Antibody Fv design against a Paenibacillus HPr family phosphocarrier protein

Target: MEKQFTIKNPQGIHARPAGAIMKKATEYANAQIMLEFNGRKVSAKSITGVLTLGMKAGDIITVSAEGDQAAEAIDAVGAVLETVLD

Starting heavy (HC) and light (LC) chains, each numbered sequentially: VH: QVQLVQSGAEVKKPGASVKVSCKASGYNFDDYPISWVRQAPGQGIEWMGWILGIHGMSNYAQKVQGRVTMTTDRSTSTAYMDLRSLRSDDTAVYYCARLEIFYDADSGSIFIMDVWGQGTTVTVSS VL: DVVMTQSPLSLPVTLGQPASISCRSSQSYVFLDGITLLNWFQQRPGQSPRRLIYKVSNRASGVPDRFSGSGSGTDFTLKISRVEAEDVGFYYCMQMTLESATFGGGTKVEIK

In silico complex, binder last:
């Protein structure tokens, strides 16, 4: 299952927001959570993977998950993607 | 095999600049940041920062911020470290190293400088 | 910034005997969720550093099991259970985040 989310951070996803995304994703230990943008698909639990997407304000990101609590995991990670962090 | 090959030794005067190159091979350059460190003669290792080739993201150590610029050329898989306004205490061996940071369910976040370049000696003397 | 202090600075050892290196950080540094990110590196004479231990106690691939790491909080230890001739060189502890990395001053291990 998957949903799309829009990046709200005006400065895009740098180290701090990437860490927040990874931290939220790791709360779902039994879910495989993926982020997809511009033909790259990476684990939300990998900070370097998240950074390689180069997400900027206004970009539309697909969050997908498989496993336990997949729907909750998608919504939780997506909420972090739409959070403004510095 | 994963390999980082650095440019040759440099001798510079105070006030000059130096640009050290680090050519990567054996992996997808876009997937891993390159970290830069230096080691002054008889001293320990000092971190200078990292750069991620895709999208140009970088983070510099506070001690060298303002004097260092890290860049990449993705078409040649090469990272560069440009240090300006050189002083005698910038004399060191400069290393690039591949940086991987990933989450492991049992170990948490893991920081790895797993592959290092051979080093570039920069000597700053009047 | 975190300061990493190693002791001893010089460690002469007899072949086949154990060696122990201490690393102390000026403050407890933790990454997300309280995980301590202490690493150990080996630098043989004339070579670049190589990774030995990550996350305090995990051996990197290809590192012999005579190397072990332990510790918590601000105090960490690298042990070599039986020193071999190839273990001569410098050993460094390091803590790293995406925003900074700090190395210890190093410990020279040599055969006496």
């Amino acid at each position: 299952m998957e949903k799309q989310f829009t990046i709200k951070n005006p400065q895009g996803i740098h180290a701090r927001p990437a860490g927040a995304i990874m931290k939220k994703a790791t709360e779902y230990a039994n879910a495989q959570i993926m982020l997809e943008f511009n033909g790259r698909k990476v684990s939300a639990k990998s900070i370097t993977g998240v950074l390689t997407l180069g997400m900027k304000a206004g970009d539309i990101i697909t969050v997908s998950a498989e496993g336990d609590q997949a729907a909750e995991a998608i919504d939780a990670v997506g909420a972090v993607l739409e959070t403004v962090l510095d | 095999q994963v390999q980082l090959v650095q440019s040759g030794a440099e001798v510079k005067k105070p006030g000059a600049s130096v640009k050290v190159s680090c050519k990567a091979s054996g992996y997808n350059f876009d997937d891993y940041p390159i970290s830069w460190v230096r080691q002054a003669p008889g001293q320990g290792i000092e971190w200078m920062g990292w750069i991620l080739g895709i999208h140009g993201m970088s983070n510099y150590a506070q001690k060298v911020q303002g004097r260092v610029t890290m860049t990449t050329d993705r078409s040649t898989s090469t990272a560069y470290m440009d240090l300006r306004s050189l002083r005698s205490d910038d004399t060191a061996v400069y290393y690039c190293a591949r940086l991987e940071i990933f989450y492991d369910a049992d170990s948490g976040s893991i920081f790895i400088m797993d592959v290092w370049g051979q080093g570039t000696t920069v000597t700053v003397s009047s | 910034d975190v300061v990493m202090t190693q002791s001893p600075l010089s460690l002469p050892v007899t072949l086949g005997q154990p060696a122990s290196i201490s690393c102390r950080s000026s403050q407890s540094y933790v990454f997300l969720d309280g995980i301590t990110l202490l690493n150990w590196f080996q630098q043989r004479p004339g070579q670049s550093p190589r990774r030995l231990i990550y996350k305090v106690s995990n051996r990197a691939s290809g590192v012999p099991d005579r190397f072990s790491g332990s510790g918590s909080g601000t105090d960490f230890t690298l042990k070599i259970s039986r020193v071999e001739a190839e273990d001569v060189g410098f050993y460094y502890c390091m803590q790293m985040t995406l925003e900074s990395a700090t190395f210890g001053g190093g410990t020279k291990v040599e055969i006496k």

All structures and effects on binding were computed, and none was confirmed by experiment.

Round 1 changed L to I at HC position 52, in CDR-H2. The starting design had no reliable placement on the target, so the leucine had no assignable contacts. The mutation was a probable impairment. The variant's placement was also uncertain, leaving no structural explanation.

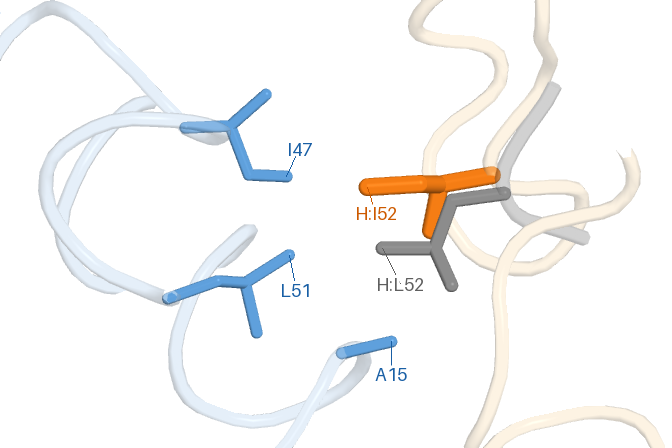
HC L to I at position 52 near target I47 and L51, with the old binder overlaid on the new pose (old side chain gray, new orange, target blue). In every panel, a dashed line is a polar contact in that particular model; a bond that most other predictions lack is treated as absent in the text.

Round 2 made three HC mutations, again without known contacts: D to S at position 31 in CDR-H1, and F to I at 102 and S to K at 109 in CDR-H3. They left a weaker predicted binder. No dependable pose emerged, and the start remained the current lead.

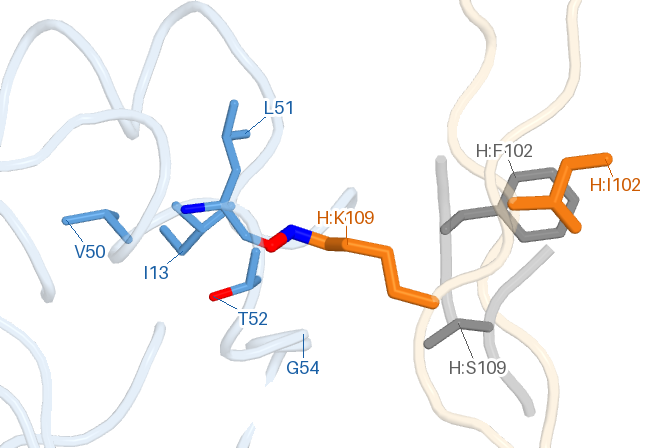
HC F to I at 102 and S to K at 109 near target L51 and T52, with the old binder overlaid on the new pose.

Round 3 combined I to T at HC position 101 in CDR-H3 with L to F at LC position 32 and D to E at LC position 33 in CDR-L1. The old residues' contacts were unknown. Predicted binding improved, and this became the current lead. HC T101 hydrogen-bonded to and packed against target T48, LC E33 formed a salt bridge with target K23, and LC F32 grazed target I47. The added hydroxyl and longer acid may have helped settle the pose, but no mutation could be credited alone.

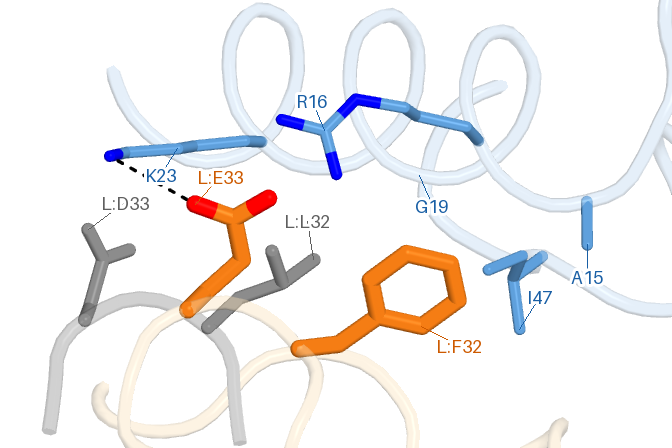
LC L to F at 32 and D to E at 33 near target K23 and I47, with the old binder overlaid on the new pose.

Round 4 changed I to Y at HC position 54 in CDR-H2 and S to W at HC position 109. The isoleucine had packed on target T52, while the serine had touched target I47 and hydrogen-bonded to the backbone of K45 and I47. Against the current lead, the predicted effect was a large reduction in binding. The pose became uncertain, perhaps because one or both bulky rings did not fit.

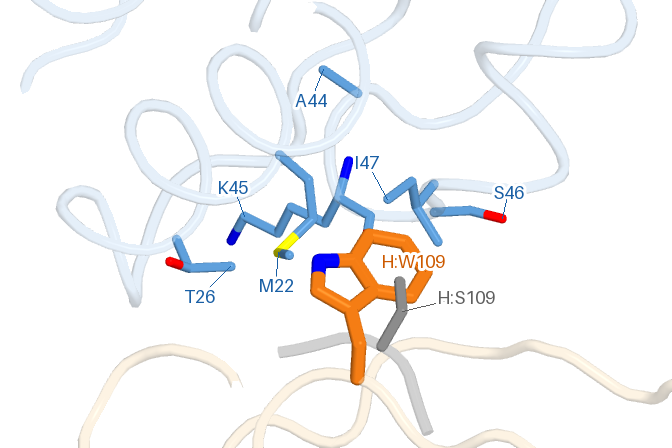
HC S to W at 109 near target K45 and I47, overlaid on the earlier pose.

Round 5 changed L to W at LC position 98 in CDR-L3, where leucine had rested against target A15 and I47. The computed binding call was weaker than the current lead. The model could no longer place the binder with confidence, suggesting that this hydrophobic spot had too little room for an indole.

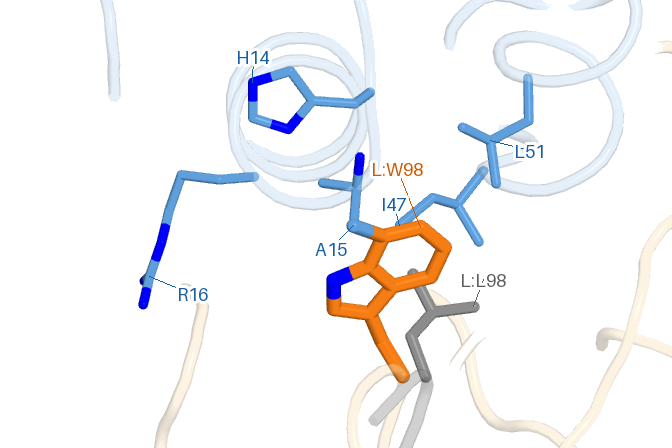
LC L to W at 98 near target A15 and I47.

Round 6 changed D to M at HC position 31, F to P at HC position 111 in CDR-H3, and E to R at LC position 33. The acids had paired with target R40 and K23 respectively, and the phenylalanine had packed on target I47 and T48. In silico, affinity declined sharply. No reliable pose remained. Lost charge pairing, lost aromatic packing or proline's backbone constraint could each have contributed.

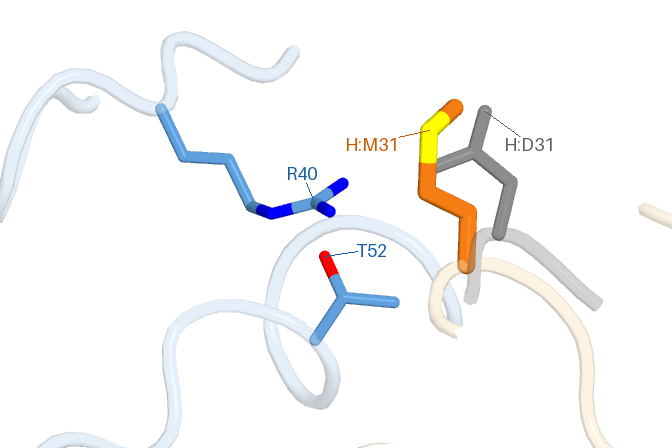
HC D to M at 31 near target R40 and T52, overlaid on the earlier pose.

Round 7 changed S to G at HC position 109, F to Y at HC position 111, and F to M at LC position 31 in CDR-L1. Both HC residues had contacted target I47, while LC F31 had no consistent partner. The set was a probable impairment. Its placement was unresolved, though loosening CDR-H3 or burying a new hydroxyl might have been costly.

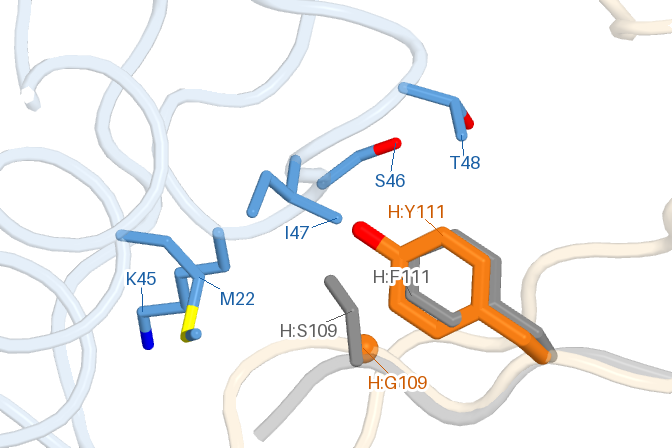
HC S to G at 109 and F to Y at 111 near target I47 and T48, overlaid on the earlier pose.

Round 8 changed E to D at LC position 99, a CDR-L3 residue without a lasting target contact. This left an about equally good predicted binder and was not kept. The aspartate only brushed target A15, consistent with a peripheral position.

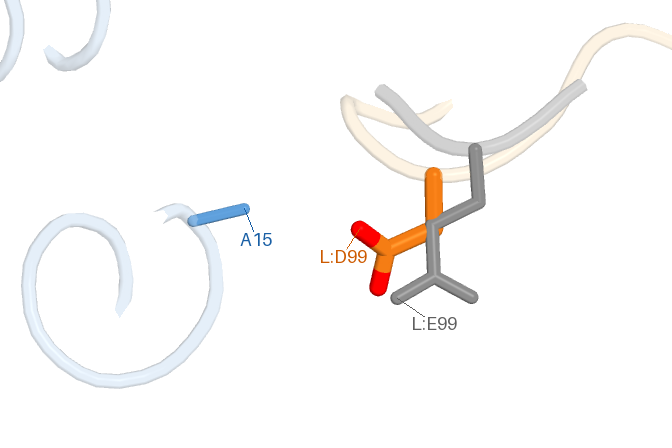
LC E to D at 99 near target A15.

Round 9 paired that same LC mutation, E to D at position 99, with H to N at HC position 55 in CDR-H2. The histidine had packed along target T52, L53 and G54 and hydrogen-bonded to the backbone of T52 and G54. The predicted outcome was an improvement, and both mutations entered the current lead. HC N55 bonded to the backbone of target L51 instead, HC I54 gained packing on target R40, and LC F32 reached target G19. LC D99 again just skimmed target A15. Since it had been neutral alone, the smaller amide at HC 55 probably drove the gain, perhaps by letting the loop seat better.

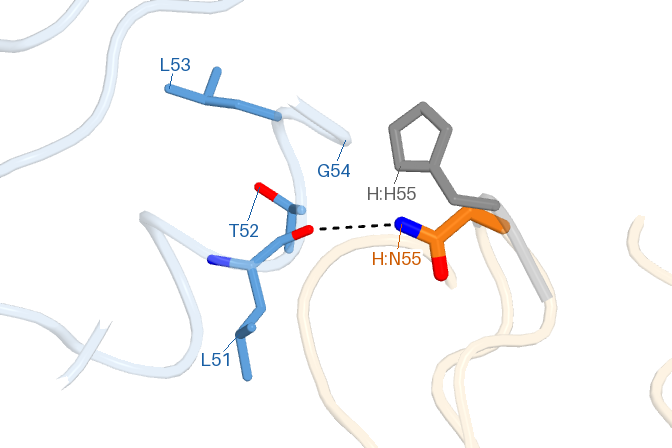
HC H to N at 55 near target L51, T52 and G54.

Round 10 changed N to S at HC position 55, Y to Q at HC position 103 in CDR-H3, and F to T at LC position 32. The asparagine had bonded to target L51, the tyrosine had packed on target T26 and K45, and the phenylalanine on target G19 and I47. The computed effect was a large reduction in binding. The pose was no longer trustworthy, plausibly because smaller, polar residues could not replace the aromatic surfaces.

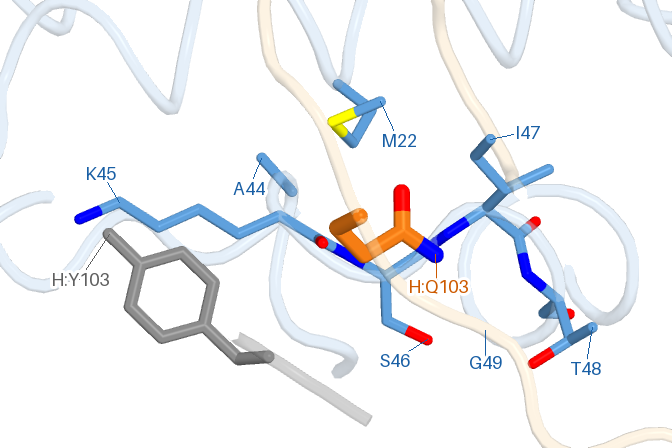
HC Y to Q at 103 near target M22 and K45, overlaid on the earlier pose.

Round 11 changed T to D at HC position 101, whose threonine had hydrogen-bonded to and packed on target T48. The predicted binding call was greatly improved, making this the current lead. HC D101 packed on and hydrogen-bonded to target S46 and T48, and also bonded to the backbone of I47 and T48. HC S109 gained packing on target M22, and HC F111 on T48. Target I47 and T48 lie at the start of a helix, where free backbone NH groups and nearby hydroxyls likely suited a carboxylate better than threonine's hydroxyl or the original isoleucine.

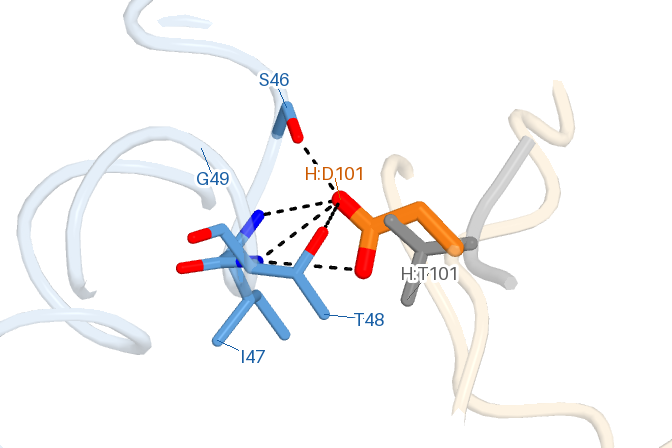
HC T to D at 101 near target S46, I47 and T48.

Round 12 changed N to F at HC position 55, L to Y at HC position 99 in CDR-H3, and I to E at LC position 35 in CDR-L1. The asparagine had bonded to the target L51 backbone, while the other two had only grazed target T48 and K23 respectively. In silico, affinity fell far below the current lead. No credible pose was found. Phenylalanine's side chain could not supply the hydrogen bond, but the other mutations may also have mattered.

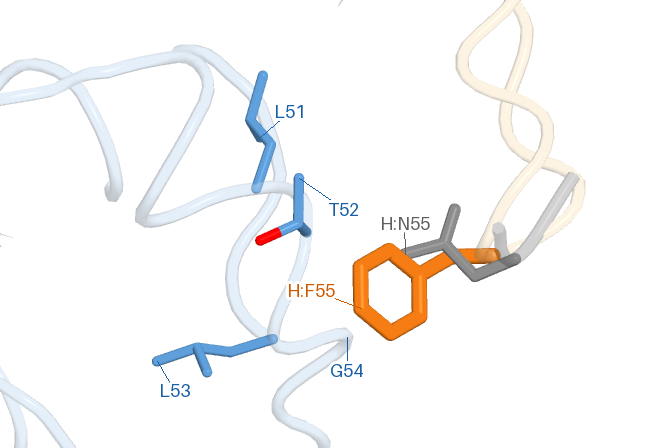
HC N to F at 55 near target L51 and T52, overlaid on the earlier pose.

Round 13 changed S to K at HC position 109, where serine had packed on target M22 and I47 and bonded to the I47 backbone. This was a probable large impairment. The lysine touched only target S46, and HC W50 lost its packing on target L51. A long, positively charged side chain apparently suited this partly hydrophobic spot poorly.

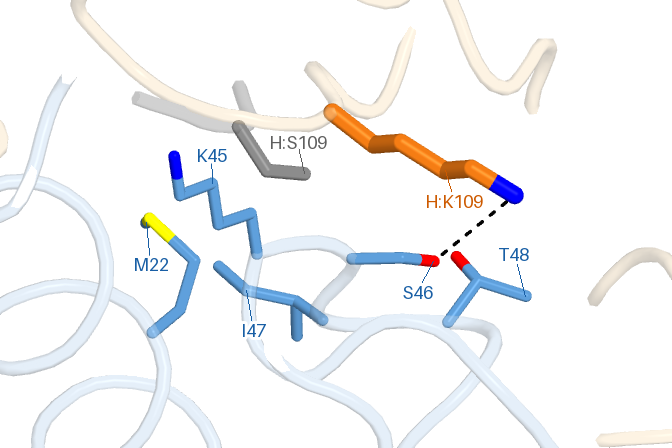
HC S to K at 109 near target M22, S46 and I47.

Round 14 changed the same serine, S to Y at HC position 109. It left a binder predicted to be about as good, and serine was retained. Tyrosine kept the packing on target M22 and I47 without the hydrogen bond. HC Y103 gained contact with target T26 and A29, while HC F111 lost I47. These shifts may have balanced out, and size alone seemed not to explain the lysine result.

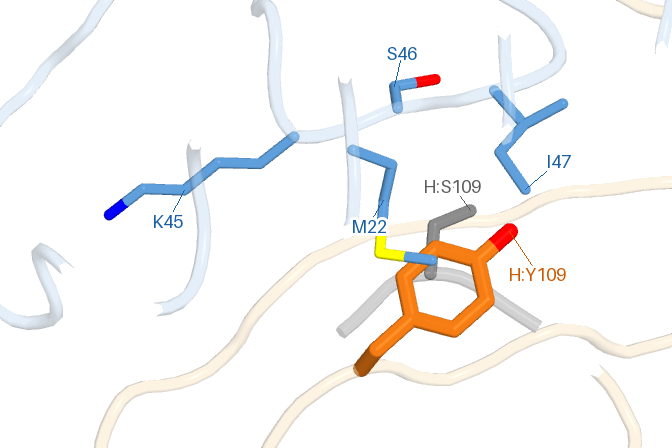
HC S to Y at 109 near target M22 and I47.

Round 15 restored two starting residues, N to H at HC position 55 and D to I at HC position 101. The asparagine had bonded to target L51, and the aspartate to target S46, I47 and T48. The predicted outcome was a steep decline. HC H55 regained its earlier contacts, and HC I101 packed on target I47 and T48 but could hydrogen-bond only through its backbone. HC Y103 gained contacts with target T26 and K45, while HC W50 and S109 lost packing. Losing the carboxylate was a likely cause, though it was not isolated.

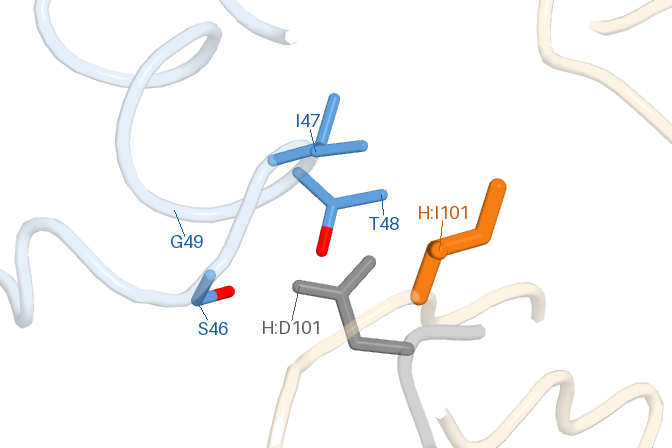
HC D to I at 101 near target S46, I47 and T48.

Round 16 changed D to I at HC position 101 together with F to L at LC position 32. The aspartate had held target S46 to T48, and the phenylalanine had lain across target G19, A20 and K23. The modelled effect was a large reduction in binding. The binder had no dependable placement, possibly because its hold on both helices had loosened.

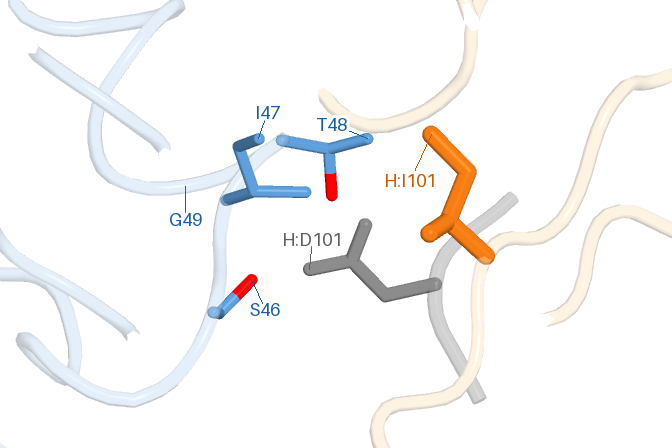
HC D to I at 101 near target S46, T48 and G49.

The best design came from round 11, with a confidently modelled interface and far better predicted binding than the start. It carried HC N55 and D101 and LC F32, E33 and D99.

Final design: VH: QVQLVQSGAEVKKPGASVKVSCKASGYNFDDYPISWVRQAPGQGIEWMGWILGINGMSNYAQKVQGRVTMTTDRSTSTAYMDLRSLRSDDTAVYYCARLEDFYDADSGSIFIMDVWGQGTTVTVSS VL: DVVMTQSPLSLPVTLGQPASISCRSSQSYVFFEGITLLNWFQQRPGQSPRRLIYKVSNRASGVPDRFSGSGSGTDFTLKISRVEAEDVGFYYCMQMTLDSATFGGGTKVEIK

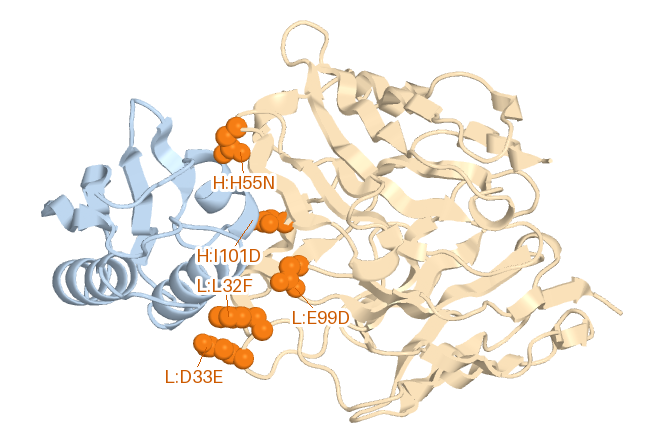
The final complex, with the target pale blue, the binder pale orange and side chains that differ from the start as orange spheres.

The predictions most clearly favored aspartate at HC 101, facing target S46 to T48, and also supported asparagine at HC 55 against the L51 backbone. Around these, the models placed hydrophobic side chains: HC F111, LC F31 and LC L98 on target I47, HC W50, L52 and M57 on target L51, HC Y103 on K45, and LC F32 across G19, A20 and K23. Acids faced basic residues, with HC D31 paired to target R40 and LC E33 ending up packed on K23, though neither was tested alone. HC 109 accepted serine or tyrosine against target M22 and I47. The predictions disfavored lysine there, tryptophan at LC 98, and combinations that removed the HC 101 carboxylate or the contacting aromatic rings.